Side-chain changes in a minibinder against VNG_1110C

A phenylalanine on a beta strand stood out at the binding site of protein VNG_1110C from Halobacterium salinarum. A loop methionine lay a few residues before it, and the site also held an isoleucine, a glycine and charged side chains. The starting design, a helical minibinder of 94 residues, met this surface with its second and third helices and the loop between them. All structures and effects on binding came from computation, and none was measured.

Target sequence: MGDPAAYRDSTQIVLPVGTLEDIEVDLEAEFMVSVFRPTDAEIVRIIGSPVVIKEVTEFLTRHGVHMP

Starting design: SKSLKQIAEENRDMAIEILIENGLPKKYPMLVATVFNVLVKYAEALEKGEAGSPDGITKAHIREESKKVVDRVGKVSPKVKAKIEARFDNVFNQ

Structure prediction before any mutation:
Amino acid sequence: MGDPAAYRDSTQIVLPVGTLEDIEVDLEAEFMVSVFRPTDAEIVRIIGSPVVIKEVTEFLTRHGVHMP
Amino acid sequence: SKSLKQIAEENRDMAIEILIENGLPKKYPMLVATVFNVLVKYAEALEKGEAGSPDGITKAHIREESKKVVDRVGKVSPKVKAKIEARFDNVFNQ
């Protein structure tokens, strides 16, 4: 089975909670996305339209985030 | 009778129309529709009784995310806030 802790499709990026700690950018302020992180969750979900998800993916890759 | 998916599609489309008719930039109905679709998939999974999801997503989490999106839209256009909130509630607070 695949690892459900890291996942991507056209409208979501799913990452482990600690993945974004070093990025000093508020993704919701810079991109038209909703960052869904329930209290105590081990993952974070970045939800947006396909165009915006592509932009966020490129941004995160430039900032050293390993993309799923 | 209508399925959760049918109810969700109707309320999503109504929310999109409300935002467009009230002059919000296209990025807002796109965000609302996308979040709506994602949350419906989780709500459907919960309805089937799949306890212990690896993500741990609950109905309360879905409502919290819904409120966050409604609040974001409401900051841009306070007059549509209650109408958009009603569209999310009709699907996720049933």

Each mutant was made from the baseline, the best design up to that point, and compared with it.

1. Y28L left the predicted binding about where it was. In the starting design, Y28 on the binder's second helix rested against target M32, whereas the leucine found no lasting partner. Elsewhere, binder I20 came into contact with target M1 and Y7, and binder A33 also reached Y7. These gains may have offset the loss, or the tyrosine's contact may have been worth little. The starting design remained the baseline.

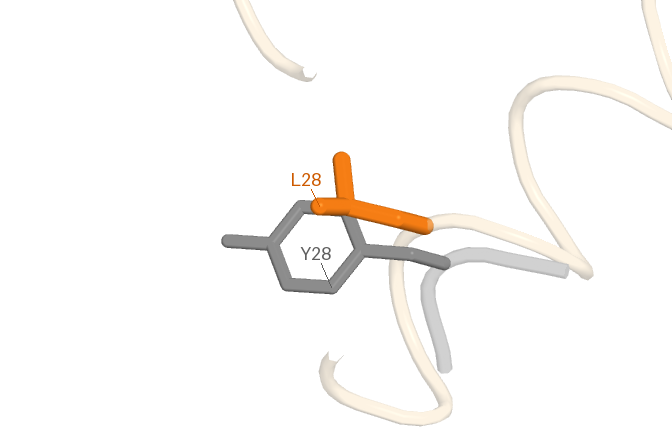
The Y28L change, with the old binder overlaid on the new pose, the old side chain gray and the new one orange; target residues, blue in close-ups, were too distant to draw here. The close-ups each come from a single predicted structure, whose polar contacts are dashed; some don't hold up in repeat predictions, and the text doesn't count them.

2. D55Y was disfavored by the calculation. D55, in the loop between the binder's second and third helices, had formed a salt bridge with target R45 and touched target I43. With tyrosine there, the binder could not be placed reliably. Replacing a small anion with a large neutral ring removed the charge pairing, a plausible cause of the decline, and the change was dropped.

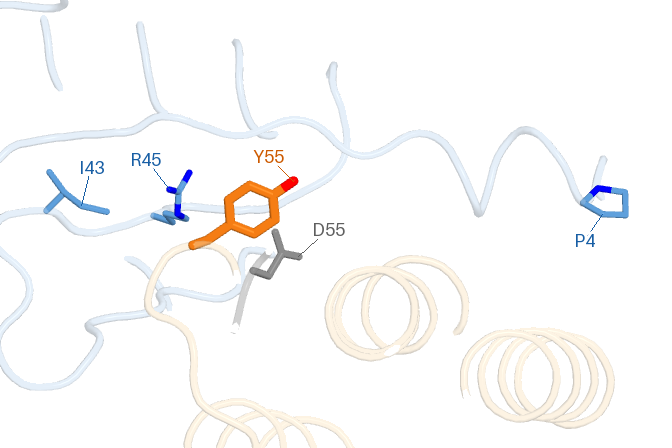
The D55Y change, shown with target P4, I43 and R45.

3. V38W gave a far poorer predicted binder. The valine, on the second helix, had sat against target Q12 and I47, and the mutant yielded no dependable model of the complex. Tryptophan is also hydrophobic but much larger, so it probably could not fit where the helix lay against the target. Valine was kept.

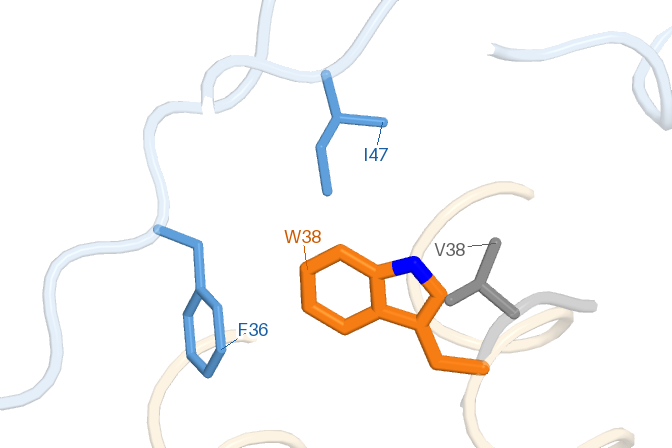
V38W beside target F36 and I47, with the old binder superimposed on the new pose.

4. Y28I made the design a poorer predicted binder and was set aside. The tyrosine had contacted target M32, but the isoleucine mutant's position on the target was uncertain. Loss of that contact alone was an unlikely explanation, because leucine had given it up at no evident cost. Isoleucine branches next to the backbone and may have suited this part of the helix less well than leucine or tyrosine.

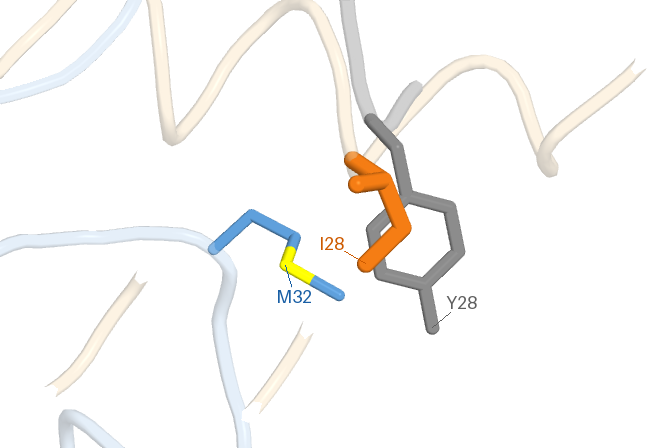
Y28I and target M32, with the old binder laid over the new pose.

5. The calculation strongly disfavored T34Q. On the binder's second helix, T34 had lain against target T11 and G48, and no trustworthy arrangement emerged with glutamine. Because glycine has no side chain, a helix can approach it closely, which may have left too little room for a longer residue. The baseline stayed as it was.

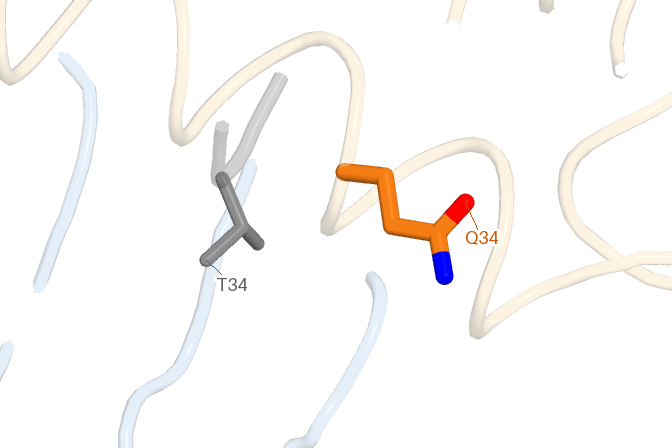
T34Q in an overlay of the old binder on the new pose, with no target residue near enough to draw.

6. H61M was probably a poorer predicted binder. The histidine, on the third helix, had touched both F36, the target's strand phenylalanine, and target P38; methionine kept only P38. New contacts appeared from binder V35 to target S34, binder L39 to target F36 and binder R72 to target E28, apparently without making up the difference. A flat ring may have fitted beside the phenylalanine and proline better than a flexible chain did. Histidine was retained.

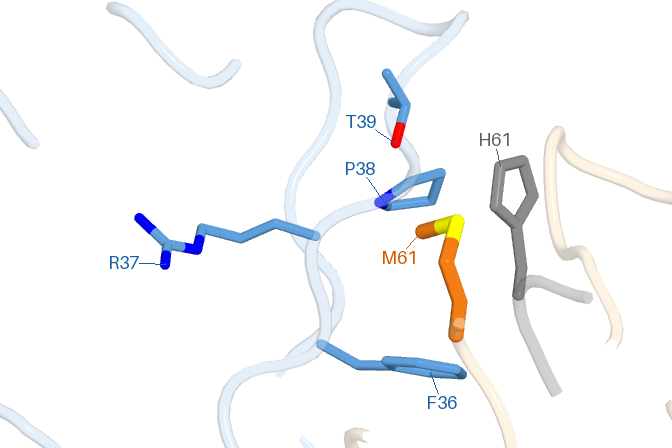
H61M with target F36, R37, P38 and T39.

7. Y42L was disfavored by the calculation and was not carried forward. Y42, on the second helix, had both leaned on target R45 and hydrogen-bonded to it. The leucine mutant had no well-defined bound position. A tyrosine offers arginine a broad ring and a hydroxyl group, and leucine's lack of both was a reasonable explanation.

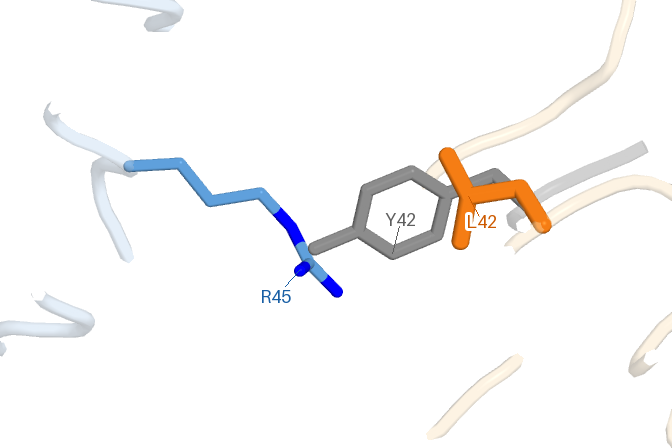
Y42L next to target R45, with the old binder overlaid on the new pose.

8. G56S produced a better predicted binder. The loop glycine had made no steady contact with the target, and serine only grazed target P38, while binder A33 gained a contact with target Y7. These small differences did not clearly account for the gain. Serine allows fewer backbone conformations than glycine and may have steadied the loop. The G56S mutant became the baseline.

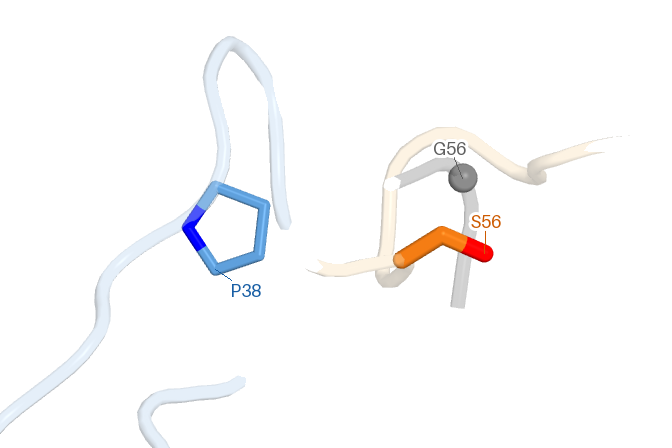
The G56S change near target P38.

9. D13E, P54E and I57F, made together, were disfavored by the calculation. In the baseline, D13 on the first helix touched target P4 and formed a salt bridge with target R8; the longer glutamate held neither. Loop residue P54 of the binder had skimmed target P38 through A41, whereas E54 lay against target M1 and G2 and hydrogen-bonded to the backbone of G2 and D3. Binder F57 kept the isoleucine's contacts with target F36 and R45 and added P38. The whole binder shifted, gaining contacts along its second helix while its R12 and I16 left target R8 and P4, respectively. Loosening of the first helix may have been the cost, but no single change could be blamed, and none was kept.

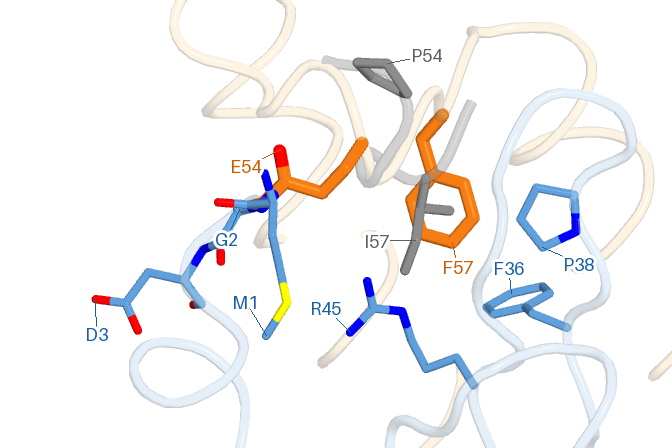
P54E and I57F with target M1, G2, D3, F36, P38 and R45, the old binder superimposed on the new pose.

10. Combining M30E, T34A and H61D gave a much poorer predicted binder. In the baseline, binder M30 had contacted target Y7 and M32, binder T34 target I47, and binder H61 target P38. The mutant could not be positioned with confidence. Two of its changes put carboxylates against largely nonpolar partners, where shedding water would be costly, although the individual effects were not separated. All three were discarded.

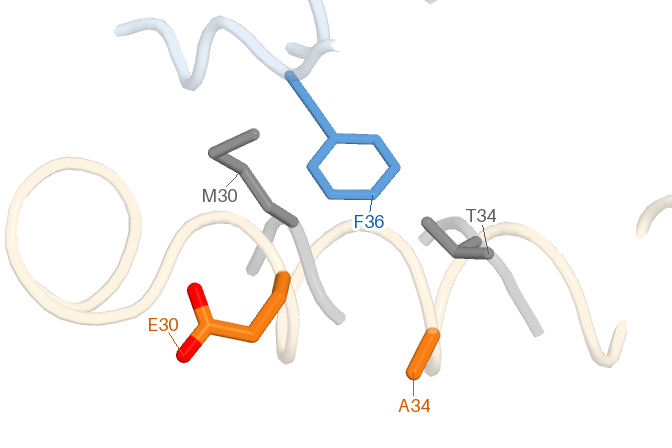
M30E and T34A with target F36, in an overlay of the old binder on the new pose.

11. P54D was heavily disfavored by the calculation. The proline had made only glancing contact with target P38, T39, D40 and A41, so lost packing hardly explained why no reliable complex was found. Its rigid ring may have shaped the binder's loop, or an acid here may have been repelled by target D40. Either idea was compatible with the earlier mutant containing P54E. Proline stayed.

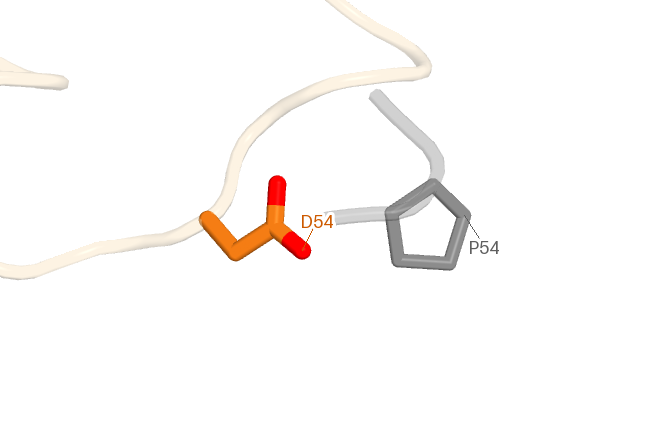
P54D with the old binder laid over the new pose and no target residue within drawing range.

12. P29Y made no appreciable difference to the predicted binding. Proline and tyrosine at this second-helix position both rested on target Y7. Binder K26, Y28 and T34 picked up contacts with target Y7, M32 and G48, respectively, while binder M30 lost target M32. The larger ring seemed to redistribute the packing without improving it, and the baseline still carried G56S alone.

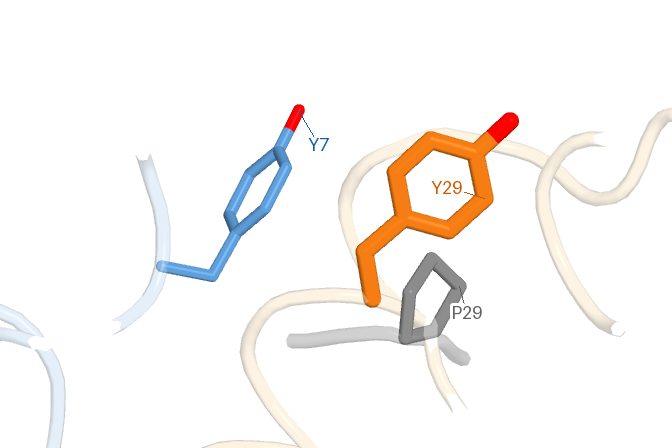
The P29Y change beside target Y7.

13. L31Y gave a far better predicted binder. Like the leucine before it, the tyrosine on the second helix lay against target M32. Around it, binder K26 gained target Y7, binder Y28 gained target M32, and binder T34 moved from target I47 to G48; binder M30 and A33 lost target M32 and Y7, respectively. Aromatic rings pair well with methionine's polarizable sulfur, which may have improved the existing contact. Much the same rearrangement had accompanied P29Y without benefit, pointing to the new ring itself as the likelier cause. L31Y joined G56S in the baseline.

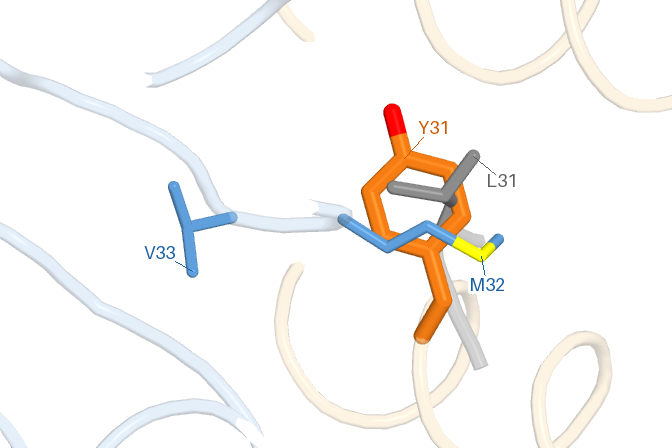
L31Y with target M32 and V33.

14. The calculation disfavored R72N by a wide margin. From the third helix, R72 had hydrogen-bonded to the backbone of target E28 and F31 and lain along target M32. With asparagine, the bound arrangement was unresolved. The short, neutral amide presumably could neither reach those backbone groups nor cover the methionine, and arginine was kept.

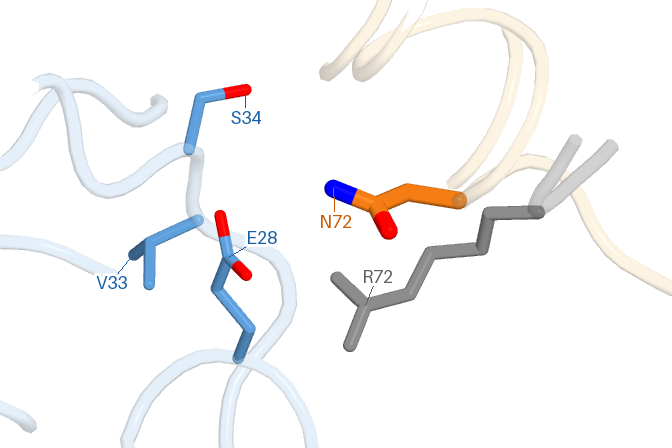
R72N with target E28, V33 and S34, the old binder overlaid on the new pose.

15. E65M was a far poorer predicted binder. E65, on the third helix, had hydrogen-bonded to target S34 and touched S34 and F36, though it sat near the like charge of target E28. Methionine retained only F36, and the binder shifted. Its Y31 gained contacts with target V33 and S34 and its T34 with target T11, but its R12 and D13 lost hold of target R8. Removing the repulsion was not enough, perhaps because this spot also needed a hydrogen-bonding side chain. The change was dropped.

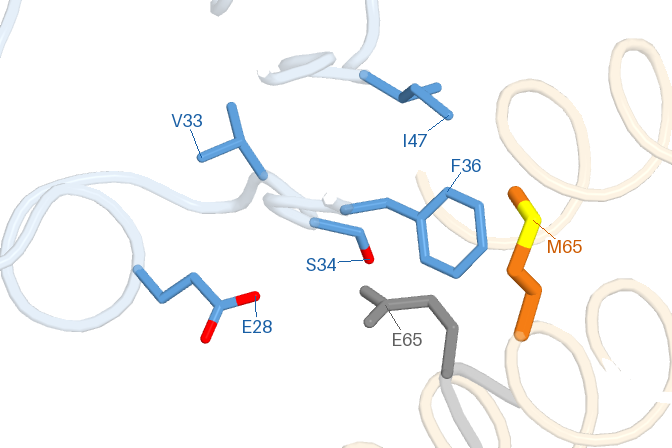
E65M among target E28, V33, S34, F36 and I47.

16. T34A, V40I and E65Q together were favored by the calculation. Binder T34 had touched target G48 and S49, and alanine kept only G48. Binder position 40 had no steady target contact as either valine or isoleucine. Q65 preserved the packing against target S34 and F36 and exchanged the S34 hydrogen bond for bonds to target E28 and the backbone of target V35. Binder Y31 also reached target V33. Glutamine is about the size of glutamate but is neutral and can donate hydrogen bonds, so it plausibly turned a repulsion into an attraction, although its share of the gain was not isolated. All three changes entered the baseline.

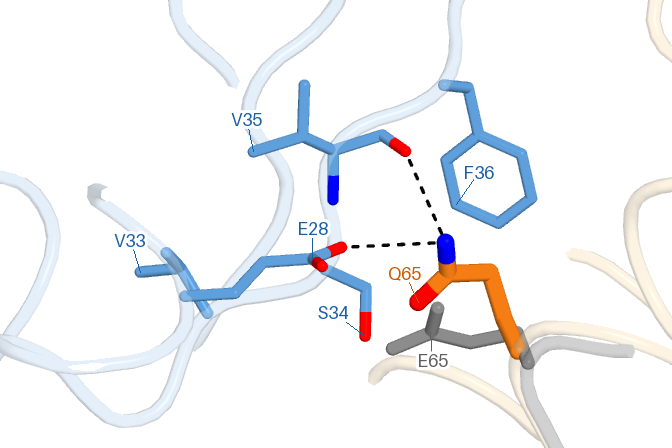
E65Q with target E28, V33, S34, V35 and F36.

17. With M30D, the design became a much poorer predicted binder. The second-helix methionine had rested on target Y7 and S49. Aspartate kept both, added target P50 and hydrogen-bonded to Y7, and binder K26, Y31 and A33 also gained contacts. On the first helix, however, R12 stopped packing against target R8, and D13 lost both target P4 and its salt bridge with R8. Those losses and the partial burial of a charge probably outweighed the additions. Methionine was retained.

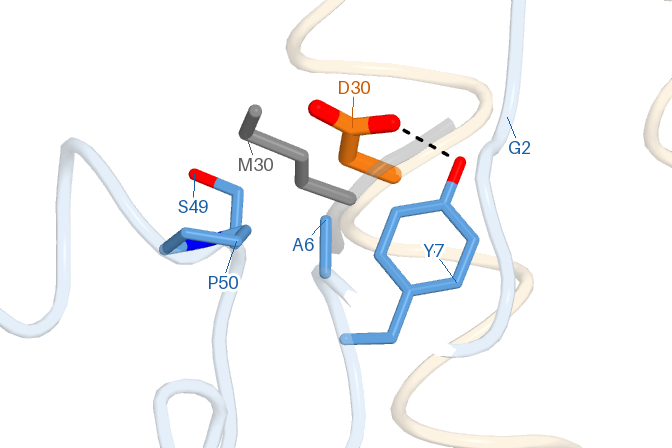
M30D with target G2, A6, Y7, S49 and P50.

18. I20H was strongly disfavored by the calculation. I20, on the first helix, had packed against target G2 and Y7. Histidine still touched G2 and hydrogen-bonded to its backbone and to Y7, while binder E17 reached target M1 and binder A33 and N37 reached Y7. Once again, binder R12 and D13 lost their interactions with target R8, and D13 left target P4. The new hydrogen bonds seemed a poor exchange for nonpolar packing and a salt bridge, and the baseline was unchanged.

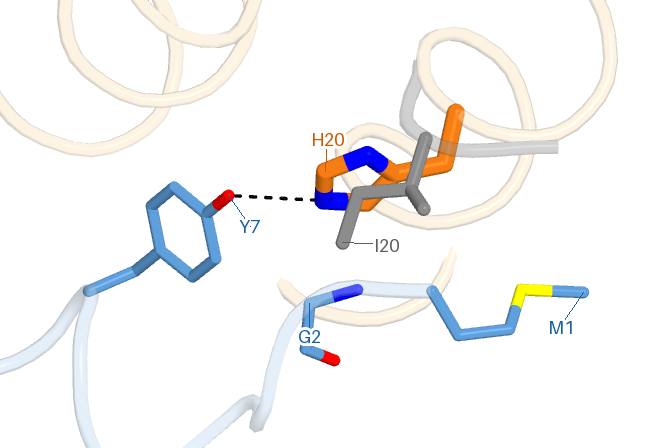
I20H beside target M1, G2 and Y7.

19. M30D, A34Q and I57V in combination gave a far poorer predicted binder. Binder M30 had contacted target Y7 and S49, binder A34 target G48, and binder I57 target F36 and R45. No credible placement was found for the mutant. Aspartate at 30 and glutamine at 34 had each been strongly disfavored alone, so either could have contributed, and the effect of I57V remained unknown. None was adopted.

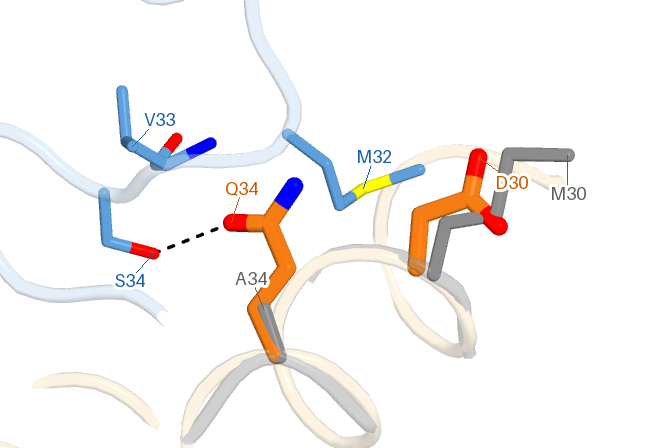
A34Q and M30D with target M32, V33 and S34, the old binder superimposed on the new pose.

The best design overall was mutant 16, which carried L31Y, T34A, V40I, G56S and E65Q. It was a far better predicted binder than the starting design, and its interface was modelled with confidence.

Final design: SKSLKQIAEENRDMAIEILIENGLPKKYPMYVAAVFNVLIKYAEALEKGEAGSPDSITKAHIREQSKKVVDRVGKVSPKVKAKIEARFDNVFNQ

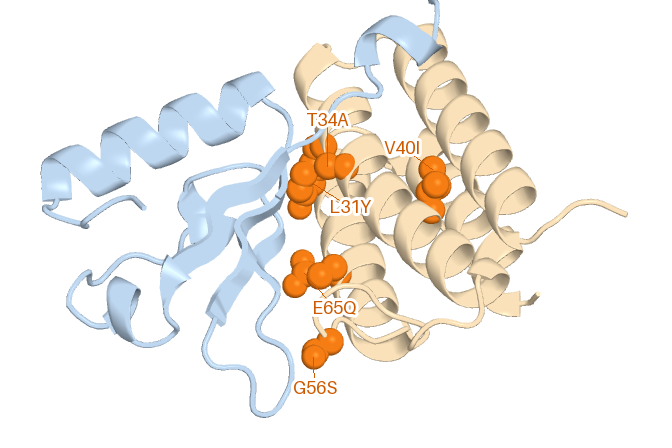
The whole final complex, with the target pale blue, the binder pale orange and the side chains that differ from the start as orange spheres.

The predictions favored a binder that covered target M32, F36 and Y7 with aromatic or nonpolar surfaces. Target M32 was met by binder K27, Y28, Y31 and R72, with tyrosine at 31 giving the largest gain from a single change. Target F36 was met by binder V38, I57, H61 and Q65, and target Y7 by a group that included binder I20 and M30. Close to target G48 and I47, compact residues were preferred: alanine or threonine at binder position 34 and valine at 38.

Among polar positions on the binder, the predictions favored a long hydrogen-bond donor at 72 to reach the target backbone, and serine over glycine at 56. The best design also placed a neutral amide at 65 beside target E28 and kept the salt bridge from binder D13 to target R8, which several disfavored mutants lost. Binder Y42, P54 and D55 were preferred to the replacements tried, although none made a steady contact in the final model. The calculation argued against bulk at binder positions 34 and 38, acids at 30 and 54, histidine at 20, isoleucine at 28, methionine at 65 and a short side chain at 72, even where such a change brought new contacts.